User: The target is the phage head closure protein from Paracoccus: MIRSGDLSKLVVFLAPFKETDANGKRIQRYEQRFSDWAHVRPLRGGEAVMQSRLASKGPAIVTIIFSAEGFQITSEWRVDIDGRVYDLKEDPREAQGGAVLEMLVERVG
The starting binder is a nanobody: EVQLVESGGGLVQAGGSLRLSCVASGIILKNLSIAWYRQPPGNERDWVATIFRDATSYADSVKGRFTVSRDNAKNTLYLQMNSLEPEDTATYYCWDSLNEIWGQGTLVTVSS

A model of the two together, with the target as the first chain:
Amino acid sequence: MIRSGDLSKLVVFLAPFKETDANGKRIQRYEQRFSDWAHVRPLRGGEAVMQSRLASKGPAIVTIIFSAEGFQITSEWRVDIDGRVYDLKEDPREAQGGAVLEMLVERVG
Amino acid sequence: EVQLVESGGGLVQAGGSLRLSCVASGIILKNLSIAWYRQPPGNERDWVATIFRDATSYADSVKGRFTVSRDNAKNTLYLQMNSLEPEDTATYYCWDSLNEIWGQGTLVTVSS
Repeated sequence: MIRSGDLSKLVVFLAPFKETDANGKRIQRYEQRFSDWAHVRPLRGGEAVMQSRLASKGPAIVTIIFSAEGFQITSEWRVDIDGRVYDLKEDPREAQGGAVLEMLVERVG
Repeated sequence: EVQLVESGGGLVQAGGSLRLSCVASGIILKNLSIAWYRQPPGNERDWVATIFRDATSYADSVKGRFTVSRDNAKNTLYLQMNSLEPEDTATYYCWDSLNEIWGQGTLVTVSS
């Protein structure tokens, strides 16, 4: 169970949007939408080993308190943790009876 | 063109203080997540601190000794470093993760 003292990492959430570049090509860019305090659990042991063997790089579970802002997050969003950008690998899921949102992230690149 | 330029590095004795500056051009820092990183000699870059709007976060090794702040009128980010130790010796960079821009860095040397 995640407690408030476990929410020790500042995470900046990056929402996607589409724009047209100078050549007329539609591209996806990101904007910093909001930040929240999160628990960040690097995947280790069995979970980390299985994820790493499937070409995961730096996978982690990010957990925040459920909020209206957090509810907007989808698998197309990114997060910035400690200055490093991560992709979401799936839509966040509710956990702990709906008290939190959990999301699997993996370092970009 | 977007640029970040660090300054304020130098030689300081252990226990001393320094304030680093990161001046931005081509972007407005006010609403960006900007981080300080440092690279000790012969090592990889380590995260030091992040500021986004009014929120700040610090690596455990610098909590209580370092403070990040921003002067919006000067479009400048600061890193106040107190109680410096030889282990703080590194080149310090500011980093804009959204635009993927590093500054050129400023060297801090802490002598014992």
How does it sit on the target?

Reply: Every structure and binding change here is computed rather than measured. Numbering is sequential along each chain, not by an antibody scheme.

In the binder's CDR2, F52 rests against target V12, Q32, F34 and S35, while A55 and S57 lie on target L10. In CDR1, S33 meets target V12 and makes a backbone hydrogen bond with target Q32. Framework Y37 and W47 engage the target loop at D82. In CDR3, W95 bonds to the backbone of target G83, S97 bonds to target D80, and L98 leans on target Y30.

User: Should S33G with R53G bind worse than this baseline?

Reply: Yes, it should bind far worse. Binder S33 sits against target V12, and R53 grazes target Q32 and R33. With glycines, no reliable placement emerges. Looser loops may be responsible, but neither replacement can be singled out.

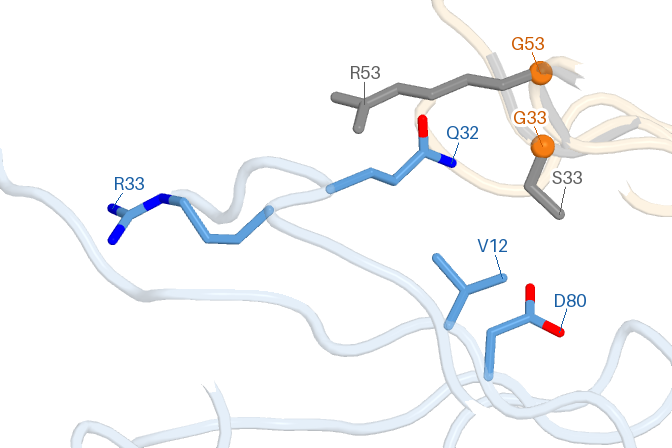
S33G and R53G near target V12, Q32, R33 and D80, with old side chains gray, new ones orange and target residues blue. In every panel, a dashed line is a polar contact in that particular model; the description keeps to bonds found in a majority of the models.

User: Is S33E with S97G likely to reinforce the interaction?

Reply: No, it is predicted to undermine it severely, leaving the pose uncertain. Glycine removes the hydroxyl that bonds to target D80, and glutamate may crowd target V12 or repel D80. Either could matter.

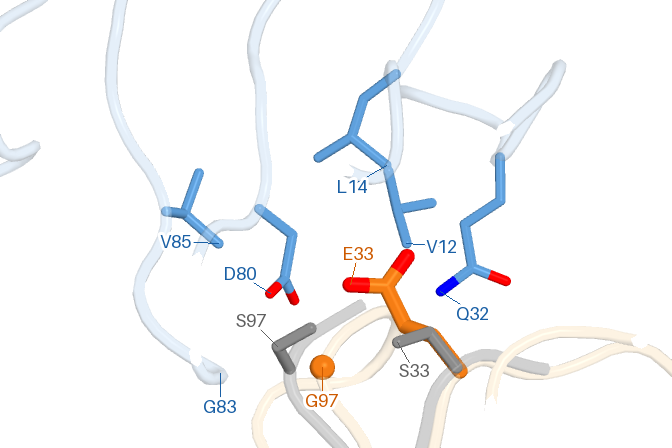
S33E and S97G near target V12, Q32 and D80.

User: Characterise the effect of L32I with T56M.

Reply: Favourable: predicted binding improves, and this design becomes the baseline. Binder position 32 skims target Q32 before and after. M56 brushes target L10 and W37, where threonine reaches only W37. Such faint contacts don't explain the gain.

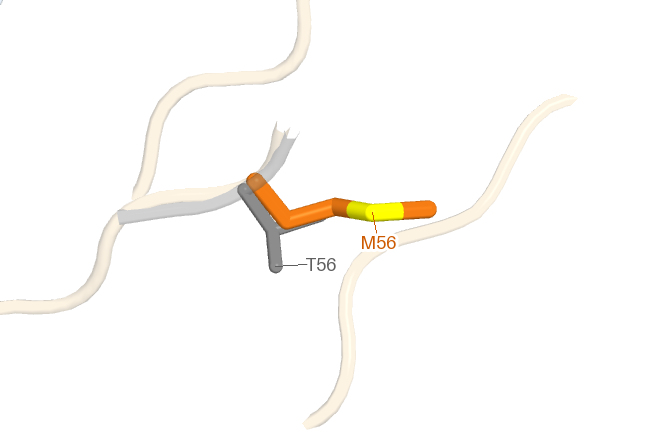
T56M on the binder.

User: Could T50Y cost the binder some grip?

Reply: Yes, the modelled grip loosens greatly. Binder T50 just reaches target D82 and G83, and tyrosine yields no dependable pose. There is probably too little room for a ring beside that loop.

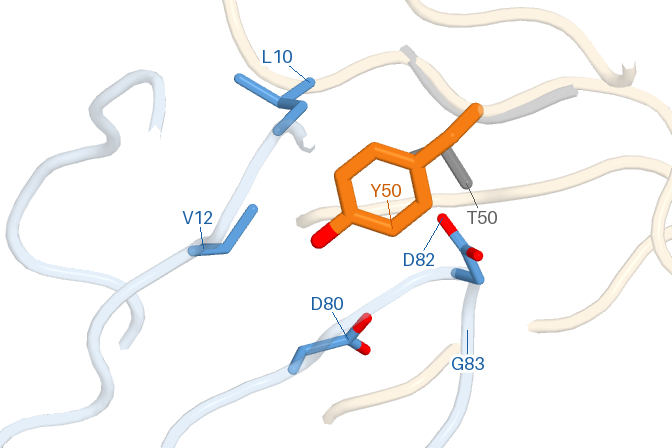
T50Y near target D80, D82 and G83.

User: Does S97F improve on the baseline?

Reply: No, predicted binding declines sharply, with no settled pose. Phenylalanine cannot supply serine's hydrogen bond to target D80, and likely puts nonpolar bulk against that carboxylate.

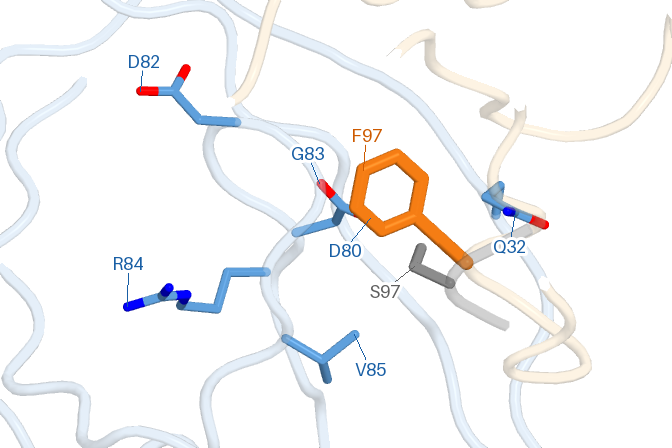
S97F near target D80, G83 and V85.

User: Should S97A with L98N bind worse than the baseline?

Reply: Yes, it is expected to bind far worse, and its placement is uncertain. Alanine cannot bond to target D80, while polar asparagine replaces a leucine lying against target Y30 and Q32. Both losses may contribute.

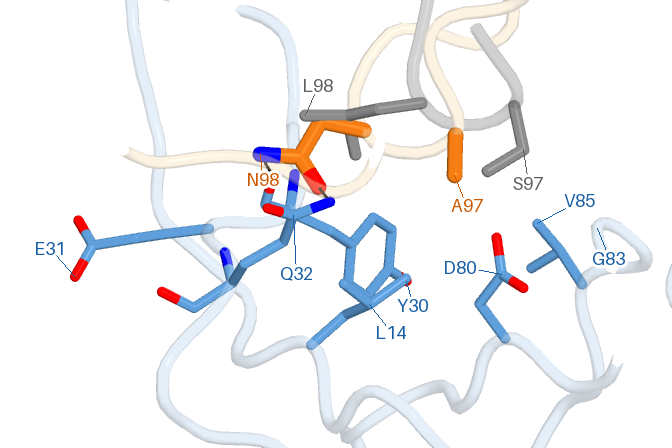
S97A and L98N near target Y30, Q32 and D80.

User: Is I32T likely to reinforce the interaction?

Reply: No, the prediction leaves it about as is, so the baseline keeps isoleucine. Either side chain only skims target Q32, which may be why the added polarity matters little.

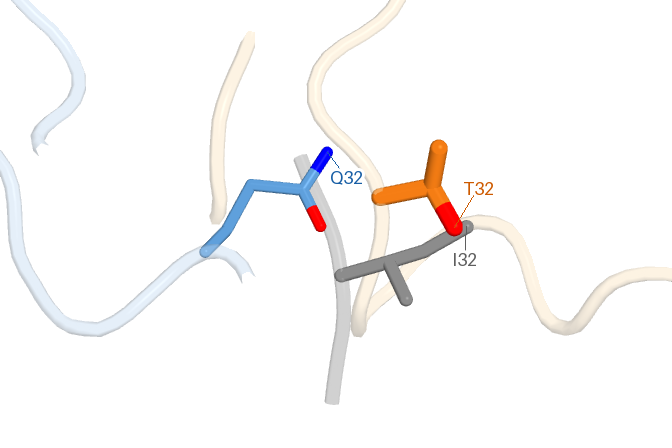
I32T beside target Q32.

User: Characterise the effect of S57D.

Reply: Favourable: computed binding improves, and D57 joins the baseline. Serine simply rests on target L10. Aspartate keeps that contact, hydrogen-bonds to the L10 backbone, meets target W37 and forms a salt bridge with target K9. These gains apparently outweigh having the like charge of target D82 nearby.

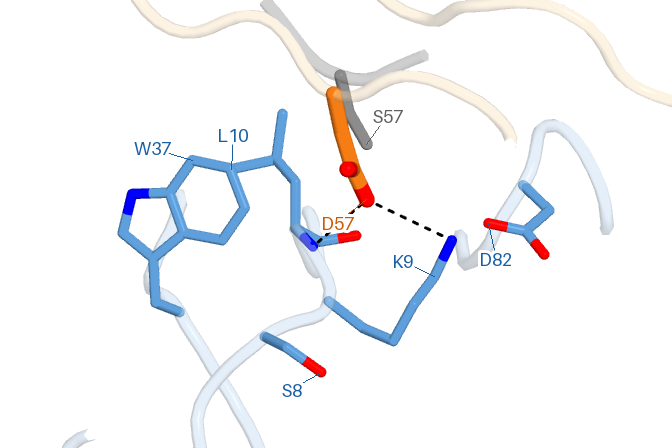
S57D near target K9, L10, W37 and D82.

User: Could R53G alone cost some grip?

Reply: Yes, the predicted grip loosens greatly. In this baseline, binder R53 hydrogen-bonds to the backbone of target R33. Glycine gives no trustworthy pose, perhaps because that bond goes or because CDR2 becomes too flexible.

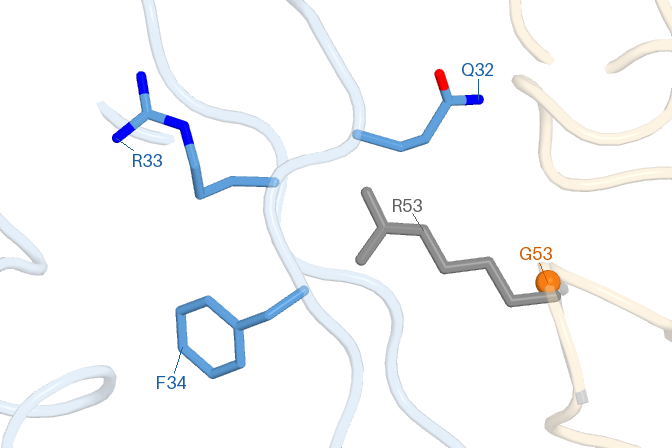
R53G near target Q32, R33 and F34.

User: With D57 in the binder, does I32T improve binding?

Reply: No, modelled binding is on a par with the baseline, and isoleucine stays. Both residues again make only glancing contact with target Q32.

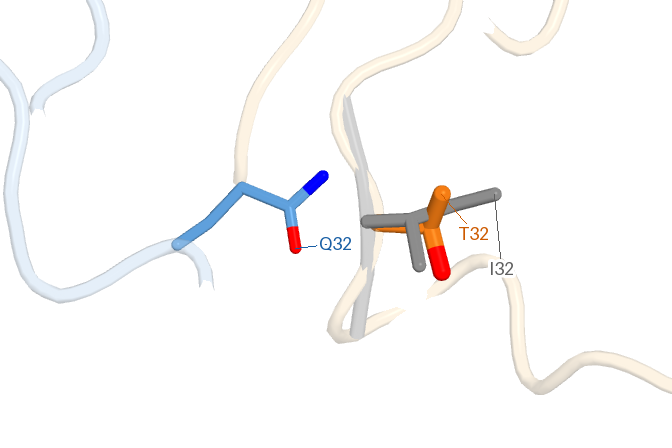
I32T next to target Q32.

User: Should I32L with R53E bind worse than the baseline?

Reply: Yes, the prediction is far worse. Binder L32 still grazes target Q32, but E53 loses the bond to target R33 and finds no lasting partner. The pose shifts, and binder S97 stops pressing against target G83. The charge reversal is the likelier cause, though this design does not isolate it.

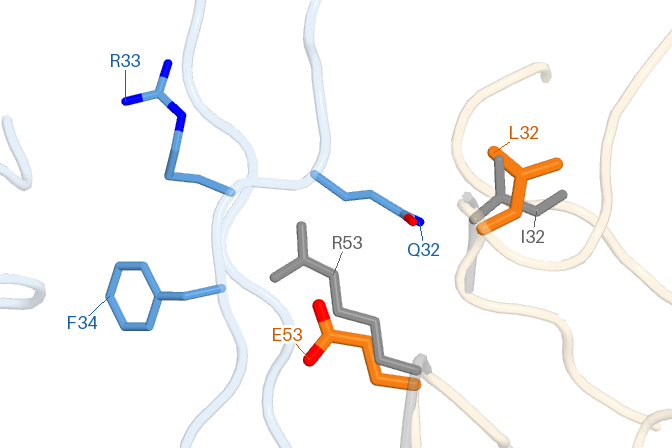
I32L and R53E near target Q32, R33 and F34.

User: Is I32S with L98Q likely to reinforce the interaction?

Reply: No, it is predicted to weaken it greatly. Binder S32 still skims target Q32. Glutamine gives up leucine's contact with target Y30, instead lying against target E31 and Q32 and bonding to the latter's backbone. Target G83 gains packing from binder Y37 but loses it from S97. The new polar contacts may be a poor trade for leucine on an aromatic ring, although I32S could contribute.

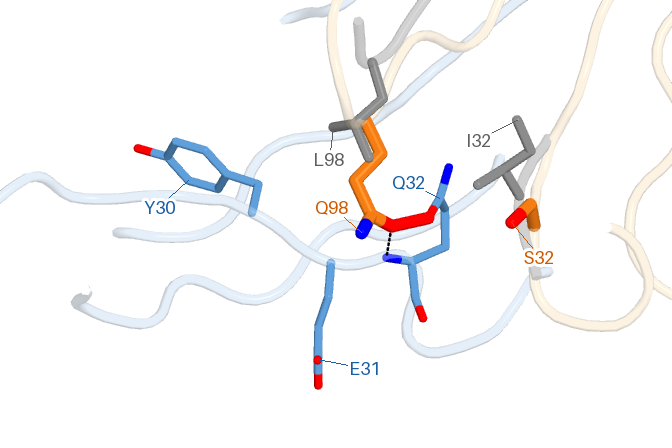
I32S and L98Q near target Y30, E31 and Q32.

User: Characterise the effect of F52M.

Reply: Unfavourable: predicted binding suffers badly. Binder F52 spans target V12, Q32, F34 and S35, whereas methionine gives no convincing pose. This patch seems to need a flat, rigid ring rather than just a hydrophobic side chain.

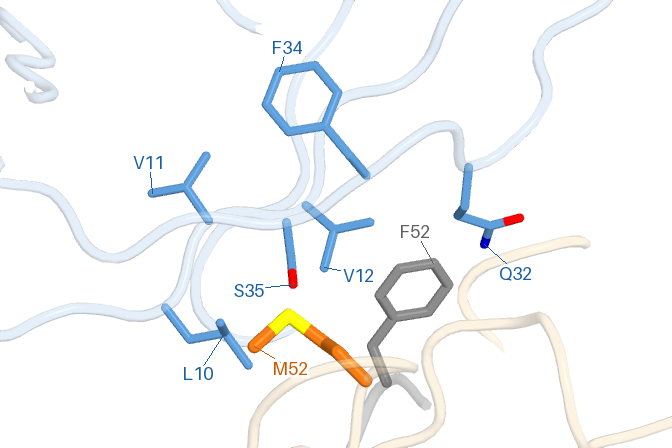
F52M near target V12, Q32, F34 and S35.

User: Could F52R cost some grip?

Reply: Yes, the computed grip loosens drastically, and the placement is again uncertain. A flexible, charged arginine probably makes a poor cover for nonpolar target V12 and F34.

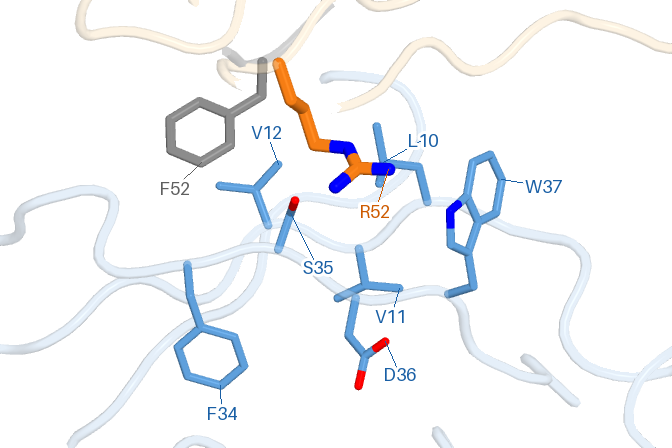
F52R near target V12, F34 and S35.

User: Does A35H improve on the baseline?

Reply: Yes, predicted binding improves, and H35 is carried forward. Alanine has no lasting target contact. Histidine, which can donate and accept hydrogen bonds, bonds to target D80 and the G83 backbone while resting against G83. Binder I32 now settles on target Q32, and S33 gains bonds to target Q32 and D80, although binder R53 loses its bond to target R33. The richer polar network plausibly explains the gain.

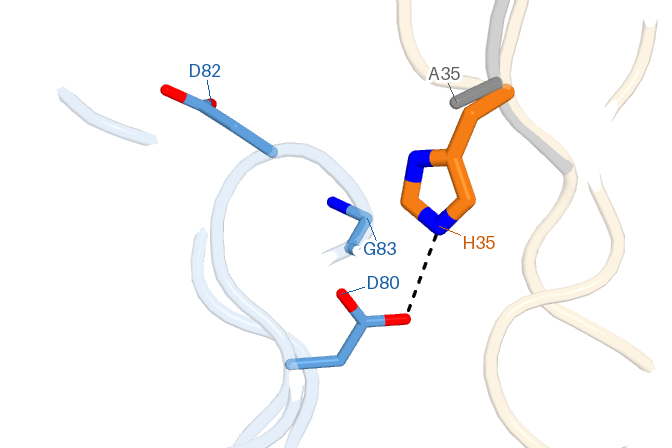
A35H near target D80, D82 and G83.

User: Should F52Y with R53M bind worse than that baseline?

Reply: No, it is expected to bind about the same, so the baseline stands. Tyrosine keeps the ring's contacts with target V12, Q32, F34 and S35. Methionine makes no steady contact, but the arginine it replaces now only brushes target Q32, R33 and F34, so there may be little to lose.

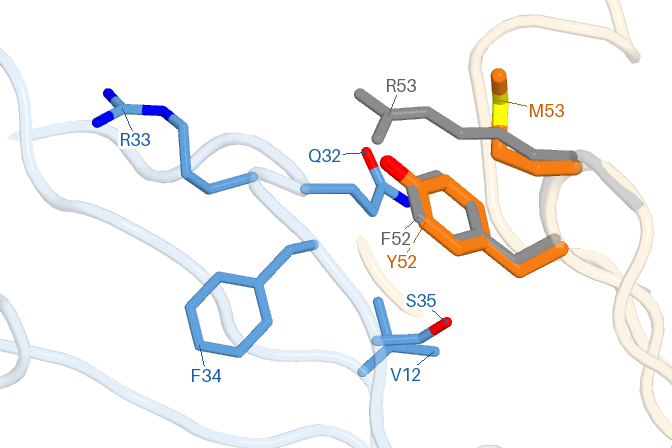
F52Y and R53M near target V12, Q32, R33, F34 and S35.

User: Which design is best overall?

Reply: The one carrying L32I, A35H, T56M and S57D. It is predicted to bind far better than the start, with a confidently modelled interface.
Its sequence is: EVQLVESGGGLVQAGGSLRLSCVASGIILKNISIHWYRQPPGNERDWVATIFRDAMDYADSVKGRFTVSRDNAKNTLYLQMNSLEPEDTATYYCWDSLNEIWGQGTLVTVSS

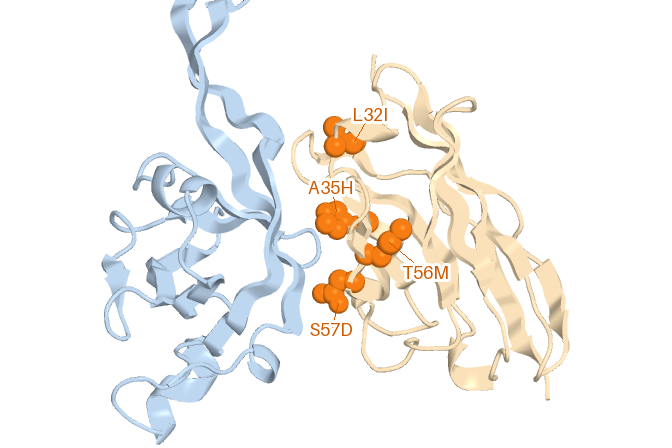
The final complex, with the target pale blue, the binder pale orange and side chains that differ from the start as orange spheres.

User: What does this target want from a binder?

Reply: On the target's strands, the predictions favour an aromatic ring at binder position 52 over target V12 and F34, and aspartate at 57 beside target K9 and L10. Leucine at binder 98, against target L14 and Y30, also looks valuable, though it is only ever replaced in pairs.

Around target D80, D82 and G83, they favour hydrogen-bonding partners: histidine at binder 35 and small serines at 33 and 97. Binder Y37, W47 and W95 also hold this region, but remain untested. Binder 32 accepts isoleucine or threonine, and the benefit of L32I with T56M cannot be divided between them.

The predictions argue against bulky rings at binder 50 or 97, methionine or arginine at 52, and glycine or probably glutamate at 53.